Mutating a nanobody against RlpA

The target is the bacterial endolytic peptidoglycan transglycosylase RlpA: MILRLSTLMLFFVISCASWQKGNYIESGNASWYGKQFHGRQTANGDKYNMFSMTAAHKTLPFNSQVKVVRRDNGNYVIVRINDRGPFIRGRVIDLSYEAAKALGIVDIGEAAVELYLINN

The starting nanobody, numbered sequentially rather than by an antibody scheme, is: QVQLVESGGGSVQAGGSLRLSCAASGNTSSIWLMGWFRQAPGKEREGVAALLVEDGSAYYADSVKGRFTVSLDNAKNTVYLQMNSLKPEDTALYYCAADDETSLESEGGLGDFDYWGQGTQVTVSA

The predicted pose of the binder on its target:
């Protein structure tokens, strides 16, 4: 009877922990697309829509879902990869305008982030 | 300077339609991008639709694709948002915004939109 209670508590804790992060990819700086790129073709053949929650990454498969966690405050966004880049040392992701706005980095231009792949 | 005035907000039942208007006045000659944003209570302002002034190309947030249509009447300097199949989650204060191409040159496109209206309320009841 006591052992069944302990097992239930452990199972619940494990389940909650597995939902929180996804698989770590890398850390680096995030920035975002300038407005002039709106309507230009992305590497996967989309047109860049500044109001979609999308991003560029160097190597992740297109349509990957990525959790972008801002290191200084823990805030995050989830984006779909539809483009390639950035090809600048230290920069790991370029966000759409909408994703950057949701992460609070439009005015500051960039922030240190951790990237997590959200598996389905 | 550019002034933006929204109109057409109101209350409708779910499944209903509304048409918002945004009249632009002042020196609009360098406006290249116009858009609609919305802000629900307790949420961040989000983009809804954007329109390239040059060719009328329209882009939508995923949450409104297939239900909302943005268009421009150049003769009236007016952008419209036709909202169909409205849902309670579309309830928000809707803002028109416009961007001047000269701000692109000064900051490489990394500022927010240059001009904003005061907003028009849309309320969708179940």
């Amino acid at each position: 009877m006591i052992l069944r209670l302990s097992t239930l508590m452990l199972f619940f804790v494990i389940s909650c922990a597995s939902w929180q992060k996804g698989n770590y990819i890398e850390s680096g700086n995030a920035s975002w697309y300038g407005k002039q790129f709106h309507g230009r073709q992305t590497a996967n053949g989309d047109k860049y829509n500044m109001f979609s929650m999308t991003a560029a990454h160097k190597t992740l498969p297109f349509n990957s879902q990525v959790k972008v966690v801002r290191r200084d405050n823990g805030n995050y966004v989830i984006v779909r990869i539809n483009d390639r880049g950035p090809f600048i040392r230290g920069r790991v992701i370029d966000l759409s305008y909408e994703a950057a706005k949701a992460l609070g980095i439009v005015d500051i231009g960039e922030a240190a982030v951790e990237l997590y792949l959200i598996n389905n | 300077q550019v002034q933006l005035v929204e109109s057409g907000g109101g209350s409708v039942q779910a499944g209903g339609s509304l048409r918002l208007s945004c009249a632009a006045s002042g020196n609009t000659s360098s406006i290249w991008l116009m858009g609609w944003f919305r802000q629900a209570p307790g949420k961040e302002r989000e983009g809804v639709a954007a329109l390239l002034v040059e060719d009328g190309s329209a882009y939508y947030a995923d949450s409104v694709k297939g239900r909302f249509t943005v268009s421009l009447d150049n003769a009236k300097n007016t952008v419209y948002l036709q909202m169909n199949s409205l849902k309670p989650e579309d309830t928000a204060l809707y803002y028109c915004a416009a961007d001047d191409e000269t701000s692109l040159e000064s900051e490489g496109g990394l500022g927010d939109f240059d001009y904003w209206g005061q907003g028009t309320q849309v309320t969708v009841s179940a």

All structures here are modeled, and every effect on binding is a prediction, not a measurement.

The first variant carries L33D in CDR1, with G109R and F113M in CDR3. Per the model, it probably lowers affinity sharply. In the starting design, binder L33 rests against target M50, G109 hydrogen-bonds backbone to backbone with target K35, and F113 lies against target K35, M50 and Y97. The variant has no reliable placement on the target, and the cost cannot be divided among its mutations.

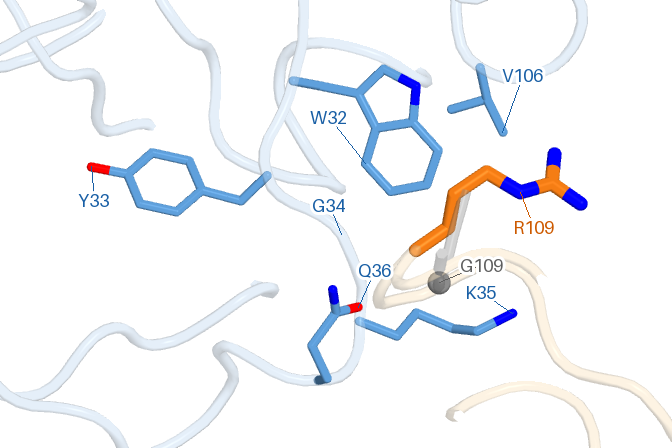
G109R, overlaid on the earlier pose near target G34, K35 and Q36, with the old side chain gray, the new one orange and target residues blue. The close-ups each come from a single predicted structure, whose polar contacts are dashed; the text goes by what most predictions agree on, which may be fewer bonds.

Next is the variant with L52I in CDR2 and G108N and G109Y in CDR3. Predicted verdict: an impaired binder. I52 touches target H38 just as leucine does. However, N108 loses the glycine's backbone hydrogen bond to target Q36, and Y109 gives up the bond to target K35, merely grazing G34. Binder L104 gains contact with target Q36, apparently too little to compensate.

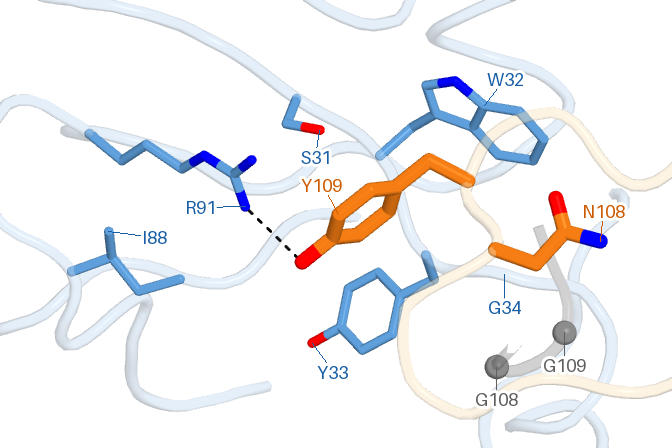
G109Y and G108N near target W32, Y33 and G34, with the old binder overlaid on the new pose.

Against the running best, still the starting design, G109N alone is predicted to leave a far poorer binder. The model finds no convincing complex. Glycine fits tight spaces and adopts backbone angles that other residues resist, so the backbone bond to target K35 may depend on having no side chain here.

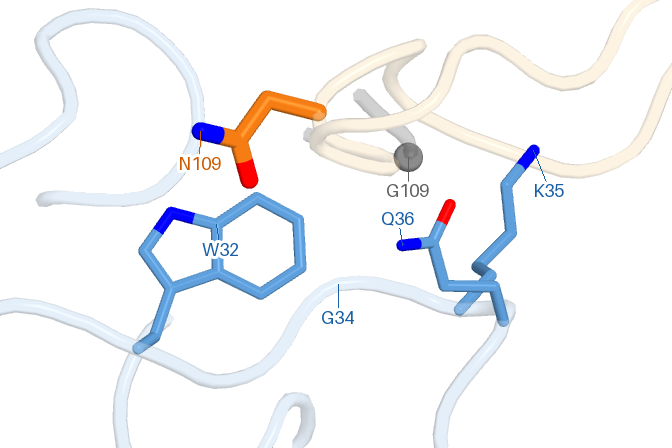
G109N beside target G34, K35 and Q36.

Following S103N, G109E and G111L, all in CDR3, the nanobody is expected to bind much less tightly. Binder S103 has no lasting target contact to lose, but both glycines bond to target K35 through their backbones. The variant's position is uncertain. Replacing G109 could be enough to explain this, so we learn little about G111.

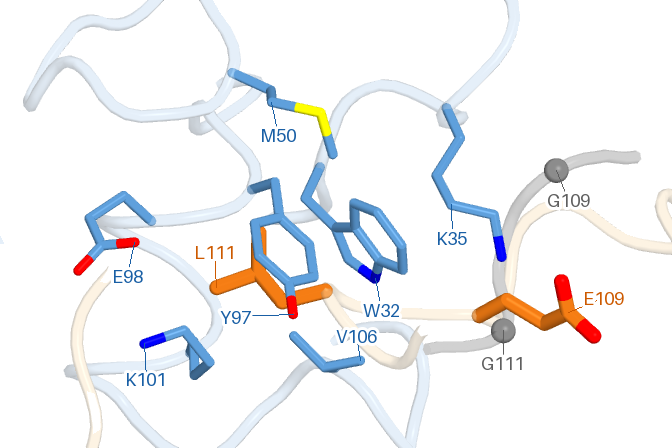
G111L and G109E, overlaid on the earlier pose near target W32, K35 and Y97.

According to the model, A50N in CDR2 probably boosts affinity. The alanine touches only target F51. Asparagine keeps that contact and also reaches target H38, lying against it and forming a hydrogen bond. A small amide is a good partner for histidine, which plausibly explains the gain. Elsewhere, binder L33 picks up target H38 and L104 picks up target Q36, while F113 loses target K35. This variant becomes the running best.

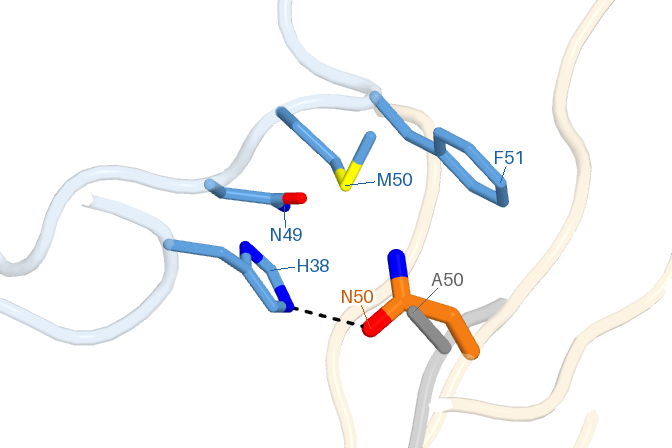
A50N among target H38, N49, M50 and F51.

For E105D in CDR3, the predicted verdict is an impaired binder. The mutation keeps the negative charge and shortens the side chain by one carbon. Neither residue touches the target consistently, so the contacts do not explain the loss.

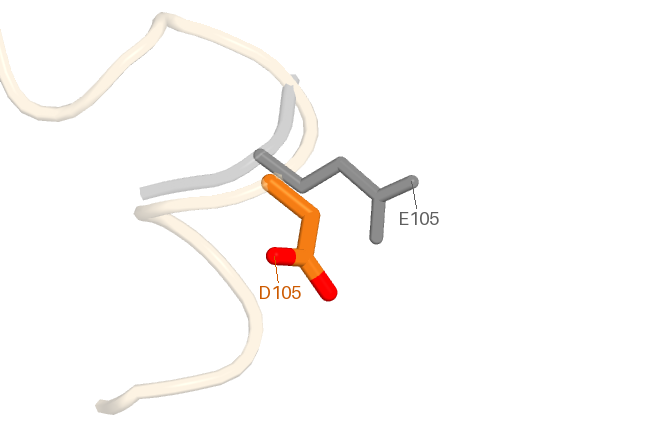
E105D, with no target residue close enough to draw.

Compared with the running best, the combination of Y59I in CDR2 with S106D and G108D in CDR3 is predicted to make a far poorer binder. Binder Y59 lies across target H38, G39 and N49, G108 bonds to target Q36, and S106 has no stable contact. No dependable complex emerges, and either contact position could be responsible.

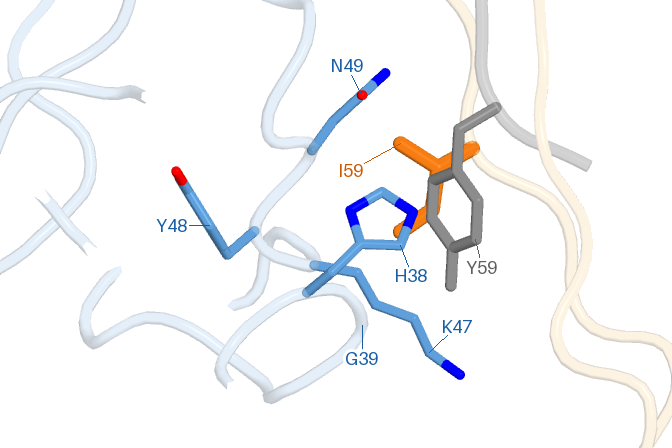
Y59I near target H38, G39, K47 and N49.

With Y59I alone, the nanobody is expected to bind much less tightly. Again the model cannot place it with confidence, so this mutation is damaging even without the aspartates. Isoleucine is hydrophobic, but its short, branched shape probably cannot cover the surface that the tyrosine ring spans.

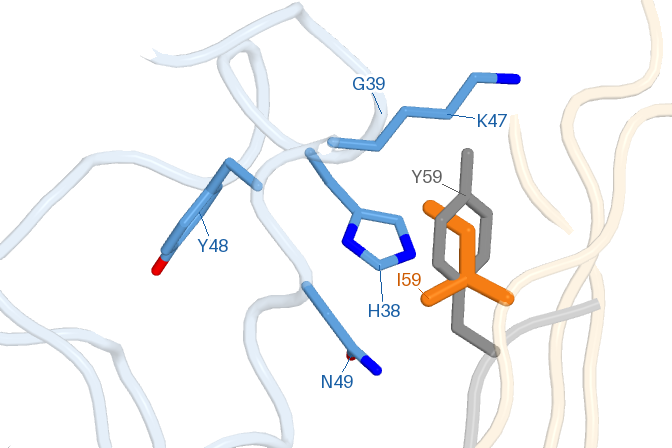
Y59I as a single mutation, beside target H38, G39 and N49.

Per the model, N50V, G111M and D112M together probably reduce affinity greatly. Valine cannot make the side-chain hydrogen bond that binder N50 offers target H38. Binder G111 and D112 both form backbone bonds with target K35, and D112 also touches and hydrogen-bonds to target Y97. Greasier side chains may suit these polar contacts poorly, but with no trustworthy pose, none can be singled out.

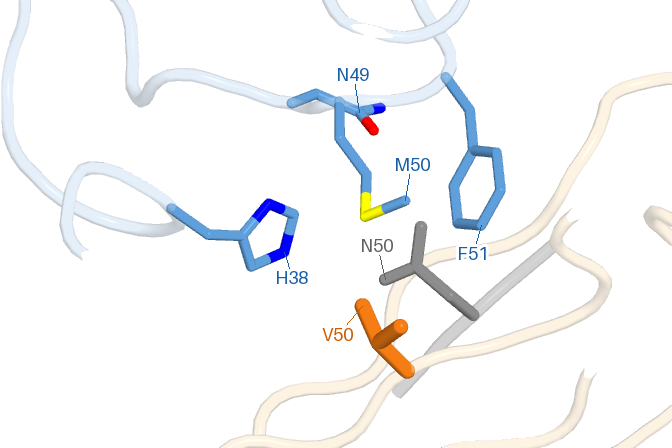
N50V near target H38, M50 and F51.

Now take L52I, Y59F and G109L. Predicted verdict: a severely impaired binder. I52 still meets target H38, and F59 keeps the tyrosine's contacts while adding target K47, to which binder S57 now hydrogen-bonds. L109, however, loses the backbone bond to target K35. Binder G108 also lets go of target Q36, and framework residues F37 and G47 lose target Y97 and E98, respectively. G109L is the likeliest cause, although it is not tested alone.

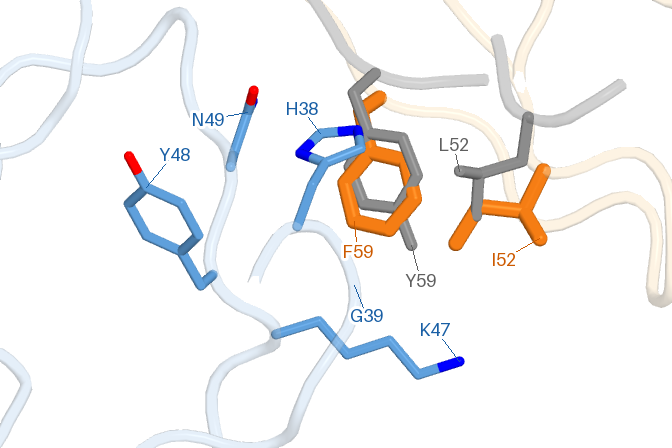
Y59F and L52I near target H38, G39, K47 and N49.

Against the running best, W32E in CDR1 is predicted to give a far poorer binder. The binder's tryptophan lies against target K35. Glutamate might seem a natural partner for lysine, yet it makes no lasting target contact. Binder L104 also loses target Q36, and D112 no longer lies against target Y97. The broad ring probably supports the lysine and nearby CDR3 in a way that an opposite charge cannot.

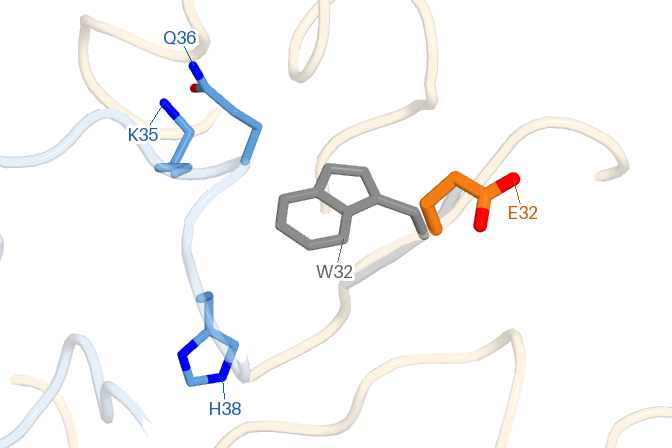
Binder mutation W32E near target K35, Q36 and H38.

Following Y59T, the nanobody is expected to bind far less tightly. The model gives no clear arrangement to replace the tyrosine's contacts with target H38, G39 and N49. Threonine keeps a hydroxyl but, like isoleucine, is short and branched. Together these mutations suggest that the ring's size and flatness matter.

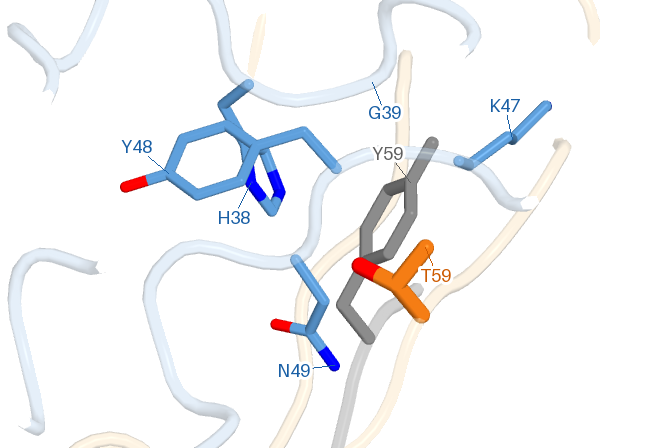
Y59T beside target H38, G39 and N49.

In the model, the CDR3 mutations E101K, E105D and L110Y together probably boost affinity. Binder positions 101 and 105 make no consistent target contact before or after. L110 touches target W32, and the larger, aromatic Y110 keeps that contact while reaching target G34. This makes L110Y the most visible explanation, but it is not isolated, and the charge reversal at 101 could contribute. E105D, unfavorable alone, is carried forward with the other two in the new running best.

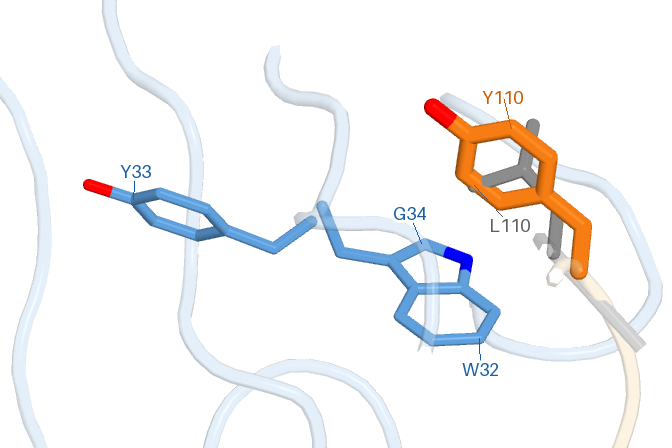
L110Y beside target W32, Y33 and G34.

Consider N50A, D99S and G109Y. Predicted verdict: a greatly impaired binder. Alanine gives up the hydrogen bond to target H38, serine lacks the charge for the salt bridge between CDR3 residue D99 and target K35, and tyrosine replaces the sensitive glycine. The complex is too uncertain to show which change matters most.

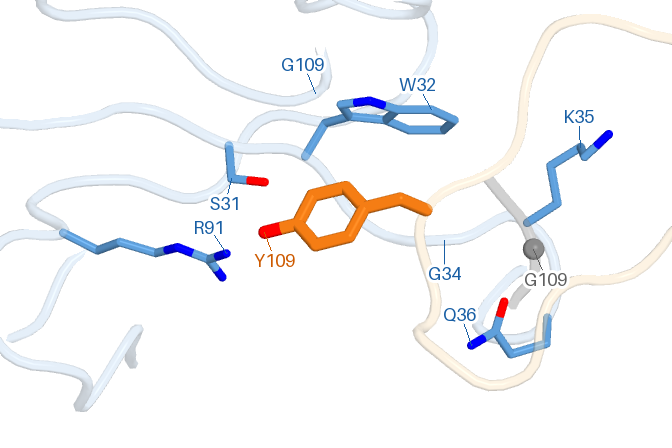
Binder mutation G109Y, overlaid on the earlier pose near target W32, G34, K35 and Q36.

Relative to the running best, N50F, G109L and G111K are predicted to leave a far poorer binder. Phenylalanine puts a bulky ring where asparagine bonds to target H38, and both glycines that bond to target K35 acquire large side chains, one positively charged like K35 itself. Crowding and repulsion are plausible, but no credible pose is available to check them.

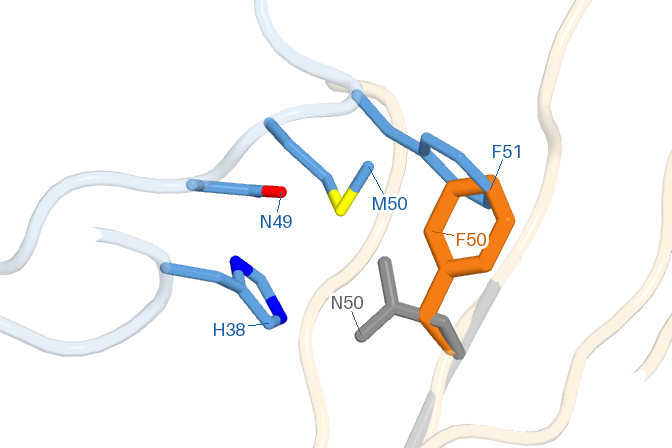
N50F, overlaid on the earlier pose near target H38, M50 and F51.

The best design overall carries A50N, E101K, E105D and L110Y. Its modeled interface is confident, and it is predicted to bind far better than the starting nanobody.

Its sequence is: QVQLVESGGGSVQAGGSLRLSCAASGNTSSIWLMGWFRQAPGKEREGVANLLVEDGSAYYADSVKGRFTVSLDNAKNTVYLQMNSLKPEDTALYYCAADDKTSLDSEGGYGDFDYWGQGTQVTVSA

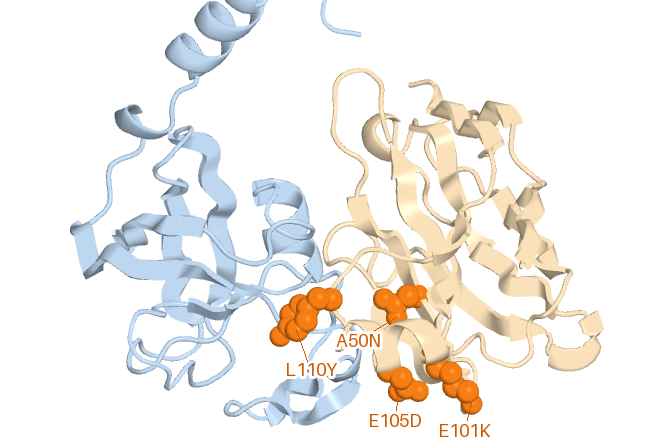
The final complex, with the target pale blue, the binder pale orange and side chains that differ from the start as orange spheres.

The predictions favor a binder that surrounds target K35, using the ring of W32, the negative charge of D99 and the backbones of G109, G111 and D112, with G108 bonding to neighboring target Q36. Around target H38, they favor a small hydrogen-bonding side chain at binder position 50 and an aromatic ring at 59. Tyrosine at binder 110 appears to suit target W32 and G34, while binder F37 and F113 cover target F51 and Y97, although none of these three is tested alone.

The predictions argue most clearly against a side chain at binder 109, a short, branched residue at 59, and glutamate in place of the binder's W32. Keeping G108, G111, D99 and D112 also looks prudent, though the evidence for them comes only from combined mutations.